The surface that this nanobody covers is formed by helices, the loops beside them and short stretches of strand, and it mixes hydrophobic side chains with acidic and basic ones. It belongs to a transcriptional regulatory protein from Actinomycetota, probably of the Lrp/AsnC family. All structures and outcomes described here come from computation, and none has been checked by experiment.

Target sequence: MQRLIETEVMQIVAVTDPIQLGFARQALIGIRATGDTTKLAQQLAAIPAIDYVVLTAGTFDVIAELVCKDDGDLLDLLNLEIRALPGVLSTETLVYLKLVKQQYNWGVK

Starting nanobody: QVQLQESGGGLVQAGGSLRLSCAASGSTVSDYTTTWYRQAPGKQREWVATMDMEGNLFYASSVEGRFTLSRDNAKNTVYLQMNSLKPEDTAVYYCNLRDKWDSYWGQGTQVTVSS

The two are predicted to dock like this:
Amino acid sequence: MQRLIETEVMQIVAVTDPIQLGFARQALIGIRATGDTTKLAQQLAAIPAIDYVVLTAGTFDVIAELVCKDDGDLLDLLNLEIRALPGVLSTETLVYLKLVKQQYNWGVK
Amino acid sequence: QVQLQESGGGLVQAGGSLRLSCAASGSTVSDYTTTWYRQAPGKQREWVATMDMEGNLFYASSVEGRFTLSRDNAKNTVYLQMNSLKPEDTAVYYCNLRDKWDSYWGQGTQVTVSS
Repeated sequence: MQRLIETEVMQIVAVTDPIQLGFARQALIGIRATGDTTKLAQQLAAIPAIDYVVLTAGTFDVIAELVCKDDGDLLDLLNLEIRALPGVLSTETLVYLKLVKQQYNWGVK
Repeated sequence: QVQLQESGGGLVQAGGSLRLSCAASGSTVSDYTTTWYRQAPGKQREWVATMDMEGNLFYASSVEGRFTLSRDNAKNTVYLQMNSLKPEDTAVYYCNLRDKWDSYWGQGTQVTVSS
């Protein structure tokens, strides 16, 4: 076990509920964008509060998942950090109310 | 208690250079992503450049090739070197330090580029 981690063959991660760790908000942000959506996604990924960024086809061009402390922090993330990025046309915020199921073992047999 | 002090703004003629500083106290600047934003009167705040916690550098296309980020860990300071300045670069420049939990802002420093 320890040797596999040291050689980077395997990574052990903990999966936790952000609200139980003292975060009051978790949200999915749907982003409609113009221009280079790959560059926008890379810029979103550089924001430490954003845990997940996906390029999508459909209503949104990019989807991002974030955690934050409270409504004020969420407002600042949206207005000062996300919407400050070039090419963001609009954002739609889906604030999480209750985590019912979370599973990260895709492709493990 | 984390505090940020931006400095280095001022009046400069087009084609000139300025170096902005973002000095942190109460925390180690390399433990944060450092981002510069700017805001001209009547406009939304605009992203300029980011240095992430690993030291990777990202620039807005409007400033790429003209602006350069660097960090001096001994002085606990991130710098934005601004060369070949244009009147369009006129704005108040804000430094932000952010990790996953916390975000800190300076009060801003005015940059004015005359034609």

Residues are numbered sequentially along each chain, without an antibody numbering scheme. In the starting model, the nanobody's framework residues Tyr37, Arg45, Trp47 and Trp105 lie against the target between Leu80 and Pro86, with Trp47 also reaching the target's Gln43. Thr33 of CDR1 and Met53 of CDR2 meet the target's Pro48, while CDR3 pairs with charged target residues. Each design is made from the best so far, the incumbent, and compared with it. The starting nanobody holds that place at first.

The first design combines Y59D, R98F and S103H, and its predicted affinity is far lower. In the incumbent, Arg98 of CDR3 rests on the target's Pro48 and Leu77 and forms salt bridges with Asp73 and Glu81, whereas Tyr59 and Ser103 only graze the target's Lys39 and Glu81, respectively. The variant has no reliable pose. Phenylalanine cannot pair with carboxylates, which makes R98F the likeliest cause, though it is not tested alone.

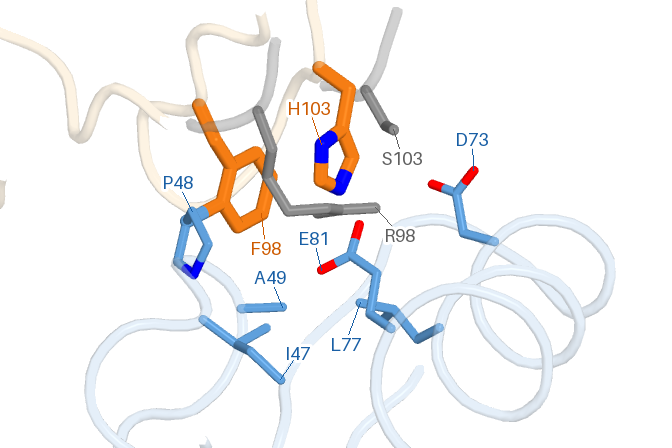
R98F and S103H near the target's Pro48, Asp73, Leu77 and Glu81, with old side chains in gray, new ones in orange and target residues in blue. The close-ups each come from a single predicted structure, whose polar contacts are dashed; the discussion ignores those that don't recur across predictions.

With T33W, F58V and W101I, predicted affinity again falls far below the incumbent's. The nanobody's Thr33 and Trp101 lie against the target's Pro48 and Phe23, respectively, and its Phe58 brushes Ala46. The design adds bulk at the first site and removes aromatic rings at the others, but without a dependable model of the complex these effects cannot be separated.

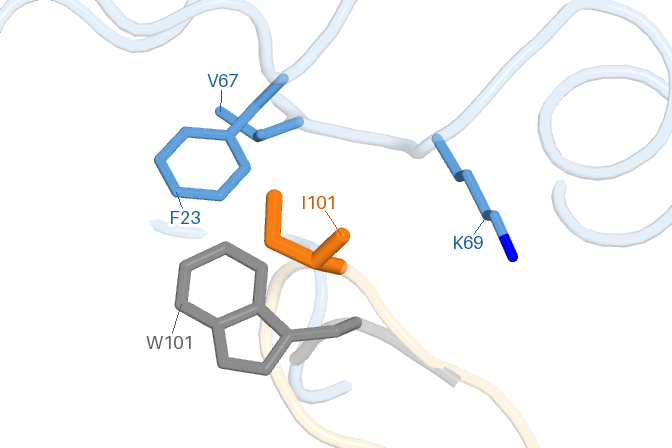
W101I beside the target's Phe23, Val67 and Lys69.

R98T, D99E and K100F together give much lower predicted affinity. Besides Arg98, this design removes the nanobody's Lys100, which forms a salt bridge with the target's Asp51 and leans on Val67; the intervening Asp99 hardly reaches Pro48. No convincing pose remains, plausibly because CDR3 has lost the positive charges that face acidic target residues.

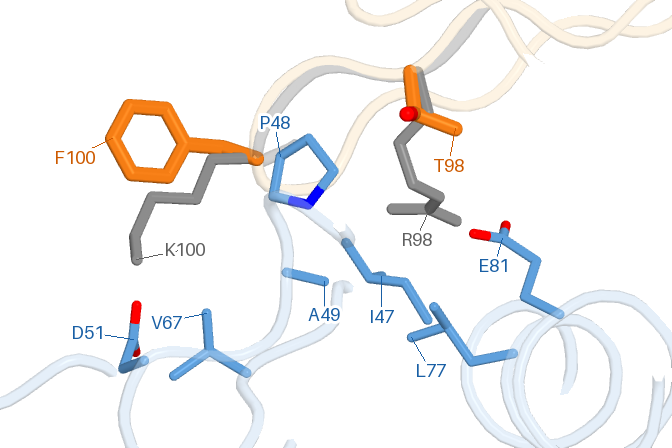
R98T and K100F laid onto the incumbent's pose, near the target's Pro48, Asp51, Val67 and Glu81.

Predicted affinity is also far lower for T33I with Y59T. Isoleucine keeps the branching of Thr33 but is larger and lacks its hydroxyl, while threonine removes a ring that only skims the target's Lys39. The complex cannot be modelled with confidence, and the old contacts do little to explain so large an effect.

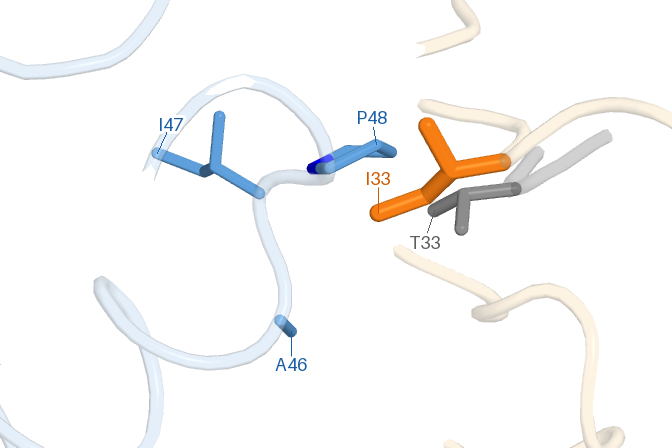
T33I next to the target's Ala46, Ile47 and Pro48.

The pair T33S and S103D lowers predicted affinity sharply and leaves the pose unresolved. Serine lacks the methyl group that Thr33 can offer the target's Pro48, and aspartate at position 103 puts a negative charge near the target's Glu81. Either lost packing or repulsion could be responsible.

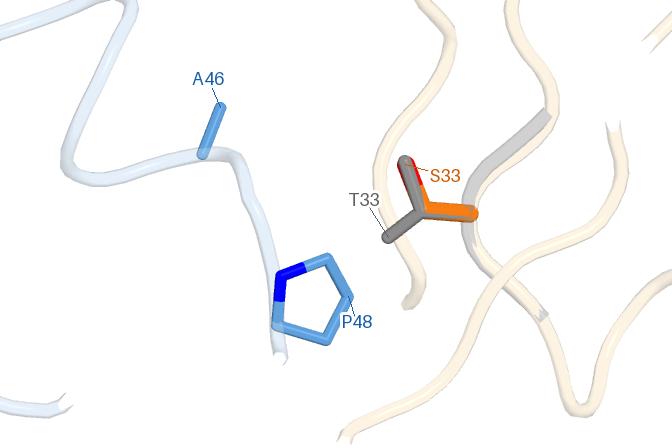
T33S laid onto the incumbent's pose, beside the target's Ala46 and Pro48.

A design carrying T33R and R98G has far lower predicted affinity. Both original residues touch the target's Pro48. Glycine gives up all the side-chain contacts of Arg98, and since no trustworthy pose emerges, an arginine in CDR1 appears unable to stand in for it.

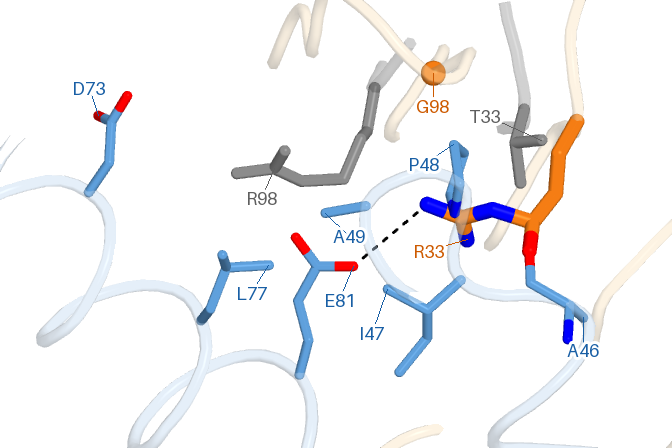
T33R and R98G near the target's Pro48, Asp73, Leu77 and Glu81.

For R98S, D99I and S103N, the prediction is much lower affinity, again with no settled binding mode. The nanobody's Asp99 and Ser103 are marginal to the interface, so suspicion falls on position 98. Serine is polar, but it has neither the reach nor the charge to engage the target's Asp73 and Glu81 as arginine does.

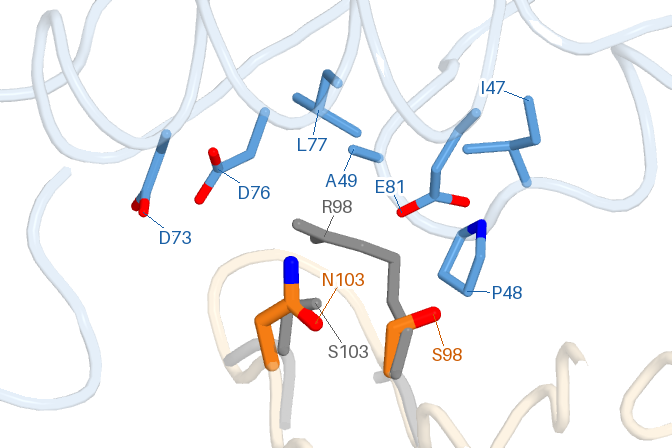
R98S and S103N near the target's Asp73, Asp76, Leu77 and Glu81.

Introducing T33W and K100W brings predicted affinity far down. Large indole rings replace a compact residue against the target's Pro48 and a lysine paired with its Asp51. The variant cannot be placed reliably, which may reflect crowding, the lost salt bridge or both.

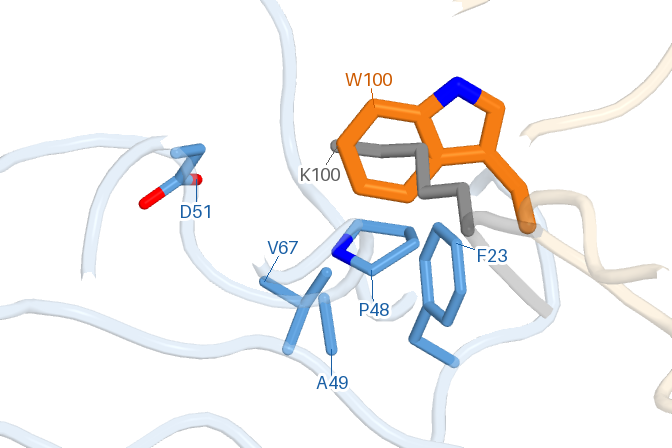
K100W among the target's Phe23, Pro48, Asp51 and Val67.

T33D, F58T and D99Y yield far lower predicted affinity and no credible pose. Aspartate brings a charge to the nonpolar ring of the target's Pro48, tyrosine adds bulk near the same proline, and threonine withdraws a light contact with Ala46. Their separate effects are unknown, and the starting nanobody remains the incumbent.

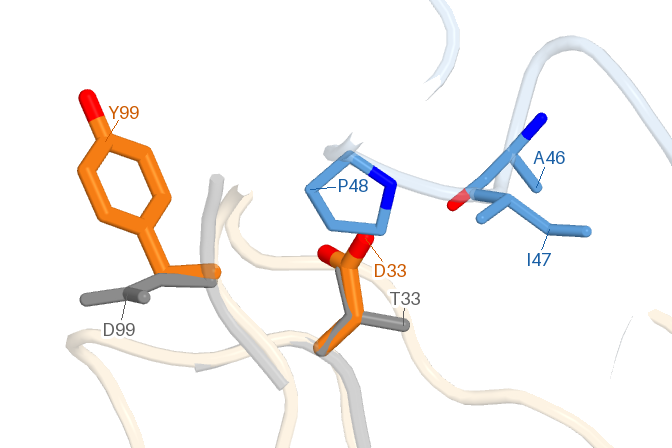
T33D and D99Y laid onto the incumbent's pose, near the target's Ala46, Ile47 and Pro48.

With T34S in CDR1 and N56K in CDR2, predicted affinity is higher. Neither position makes a lasting contact with the target before or after replacement, although the nanobody's Ser61 gains a hydrogen bond to the target's Lys39. The benefit may be indirect, perhaps a small adjustment of the loops, and it cannot be assigned to either replacement. Both are carried forward in the new incumbent.

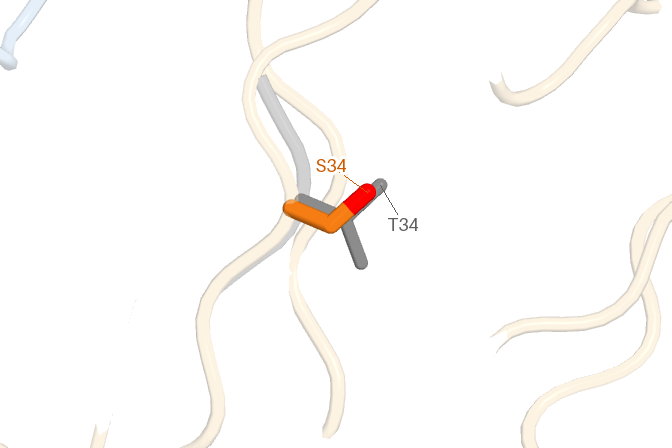
T34S, with no target residue close enough to be drawn.

Adding D31R, E54D and F58L makes predicted affinity far higher. Positions 31 and 54 stay out of steady contact with the target. Phe58, which in the incumbent sits against the target's Ala46, becomes a leucine that lightly touches Gln42, Gln43 and Ala46. Leucine may suit this helix face better, and D31R may make the nanobody more attractive to an acidic target, but the contacts do not account for the size of the gain. This design becomes the incumbent, with all three replacements retained.

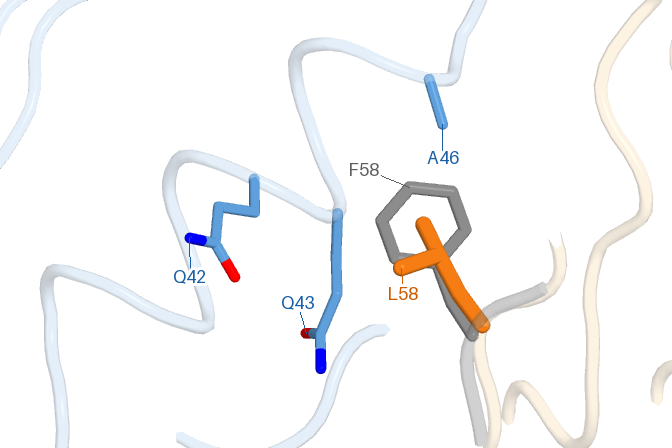
F58L facing the target's Gln42, Gln43 and Ala46.

The combination of L58S and D102E has lower predicted affinity than this incumbent. Serine loses the light contacts of Leu58 with the target helix. Glutamate preserves the salt bridge that the nanobody's Asp102 makes with the target's Lys69 and also lies against that lysine. The loss at position 58 therefore seems the more probable cause.

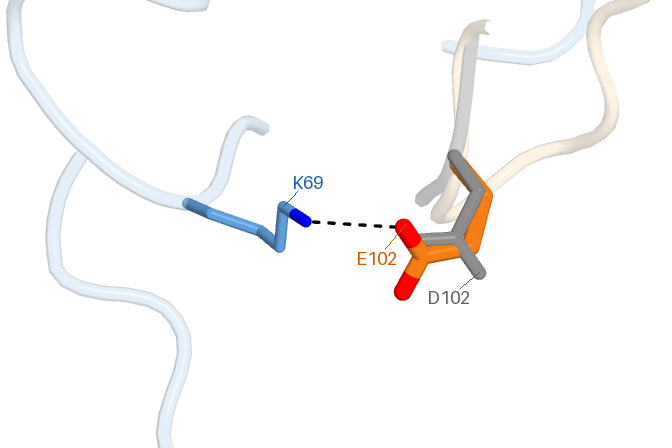
D102E beside the target's Lys69.

Predicted affinity is lower with T33G, L58Y and D102N as well. Glycine abandons the target's Pro48, and tyrosine rests on Ala46 without the contacts that leucine makes with Gln42 and Gln43. Asparagine, being neutral, reduces the salt bridge with Lys69 to a glancing touch. Any of these changes might contribute.

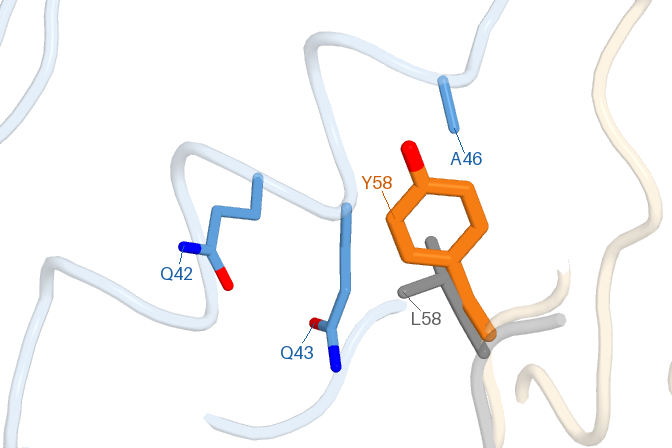
L58Y facing the target's Gln42, Gln43 and Ala46.

W101M with D102Y leaves predicted affinity about the same. In the incumbent, Trp101 sits against the target's Ala24, Val67 and Cys68; methionine instead reaches Gly22, Phe23 and Lys69. Tyrosine gives up the salt bridge with Lys69 but lies along its side chain. New packing may offset what is lost, suggesting some freedom at this end of CDR3. The incumbent is kept.

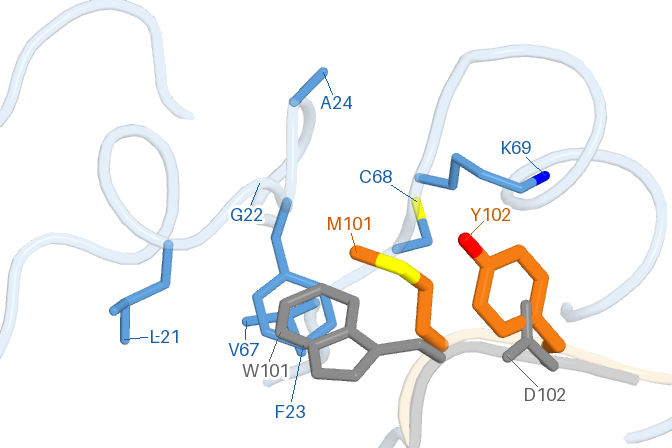
W101M and D102Y near the target's Gly22, Phe23, Ala24, Val67, Cys68 and Lys69.

When D102Y is combined with R98Y and D99K, predicted affinity is far lower and no pose is well supported. D102Y is tolerated alongside W101M, which points toward the other replacements. Tyrosine cannot reproduce the salt bridges of Arg98, and a lysine at position 99, whose aspartate only grazes the target's Pro48 and Ala49, apparently does not restore them.

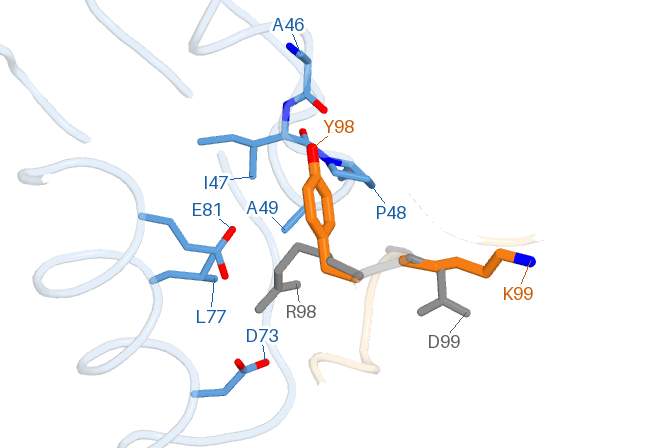
R98Y and D99K laid onto the incumbent's pose, near the target's Pro48, Ala49, Asp73 and Glu81.

A design with T33L and T50L shows lower predicted affinity. Leu33 extends the contact with the target's Pro48 to Ala46 and Ile47, and Leu50 presses on Ala46, which threonine only brushes. The nanobody's Leu58 also packs more closely on the target's Gln42 and Gln43, and its Tyr59 gains a backbone hydrogen bond to Lys39. The framework pays a price, however: Gln44 loses its hydrogen bond to the backbone of the target's Arg83, Arg45 leaves Leu80, and Trp47 no longer packs on Ala84. The larger side chains may tilt the nanobody toward one helix at the expense of the framework contacts.

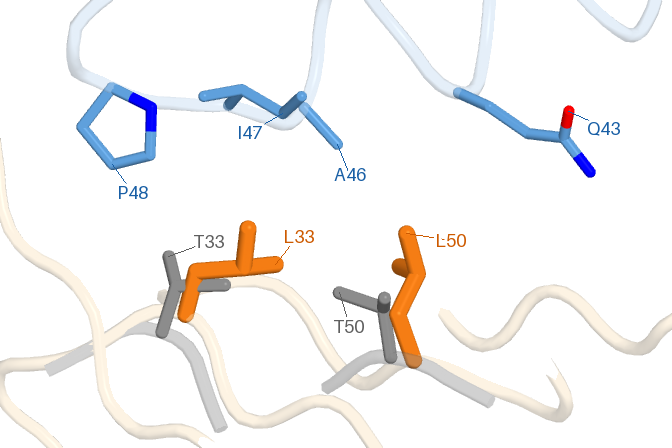
T33L and T50L near the target's Gln43, Ala46, Ile47 and Pro48.

Pairing L58N with R98Y gives far lower predicted affinity and an undetermined pose. Asparagine puts a polar group where leucine touches the target helix, and tyrosine again removes the charge facing Asp73 and Glu81. Since designs with serine or tyrosine at position 58 keep a pose, the loss of Arg98 is the more likely explanation.

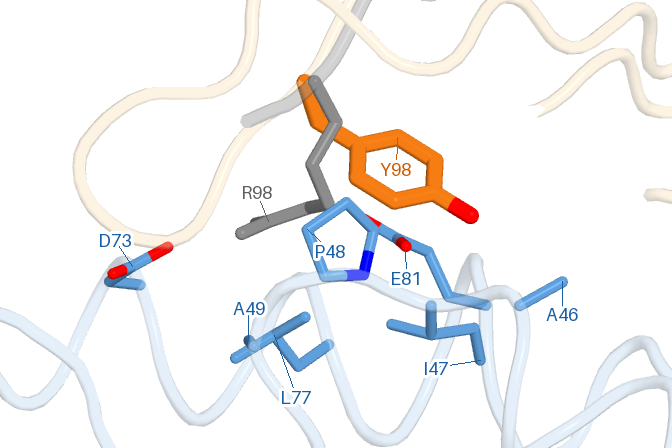
R98Y near the target's Pro48, Asp73, Leu77 and Glu81.

For T50Y, N96D and K100Y, predicted affinity is much lower, and the complex has no reliable model. Tyrosine at position 100 cannot form a salt bridge with the target's Asp51. Aspartate at position 96 may repel the nearby Glu81, and a ring at position 50 may crowd Ala46, so no single cause stands out.

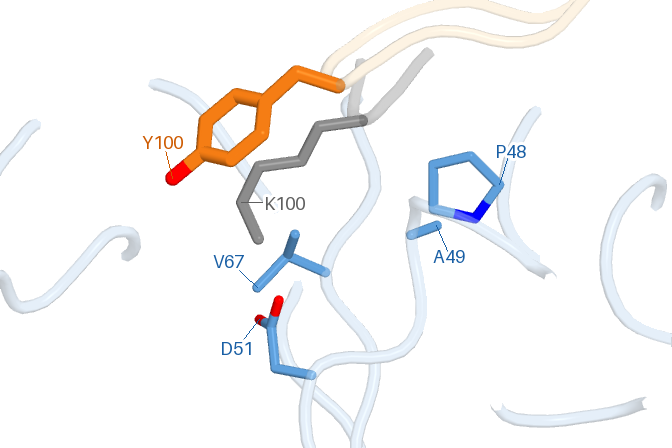
K100Y laid onto the incumbent's pose, near the target's Pro48, Ala49, Asp51 and Val67.

The best design overall carries D31R, T34S, E54D, N56K and F58L. Its predicted affinity is far higher than that of the starting nanobody, and its interface is modelled with moderate confidence.

Final nanobody: QVQLQESGGGLVQAGGSLRLSCAASGSTVSRYTSTWYRQAPGKQREWVATMDMDGKLLYASSVEGRFTLSRDNAKNTVYLQMNSLKPEDTAVYYCNLRDKWDSYWGQGTQVTVSS

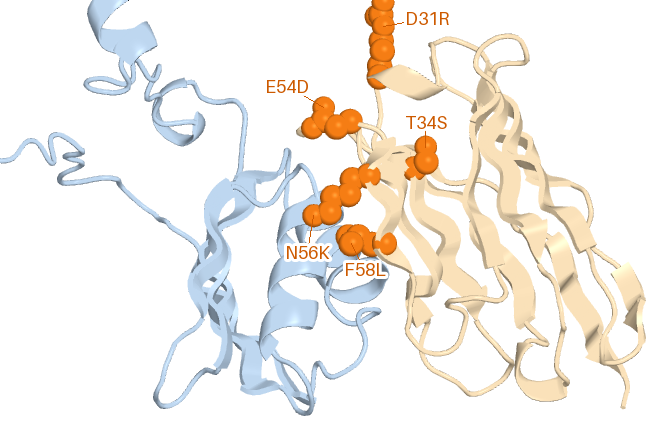
The final complex, with the target in pale blue, the nanobody in pale orange and the side chains that differ from the start as orange spheres.

The predictions favor a binder that keeps long, basic side chains in CDR3: Arg98 against the target's Pro48 and Leu77, paired with Asp73 and Glu81, and Lys100 against Val67, paired with Asp51. Every design that replaces either has far lower predicted affinity, although each carries other replacements too. Thr33 is the favored residue against Pro48, since no design with a smaller, larger or charged substitute matches its incumbent. The framework contacts also appear worth preserving: Tyr37 on the target's Glu81 and Ala84, Arg45 and Trp105 on Leu80, Gln44 at the Arg83 backbone, and Trp47 on Gln43 and Ala84 to Pro86, with its backbone hydrogen bond to Ala84.

At the edges, the models favor a medium-sized hydrophobic residue such as leucine at position 58. Positions 101 and 102 accept either tryptophan with an aspartate paired to the target's Lys69, or methionine with tyrosine. The gains come in designs that alter peripheral CDR1 and CDR2 residues while leaving the central contacts intact. The predictions argue against neutral replacements for Arg98 or Lys100, against added bulk at positions 33 and 50, and, more tentatively, against new acidic residues beside the target's Glu81.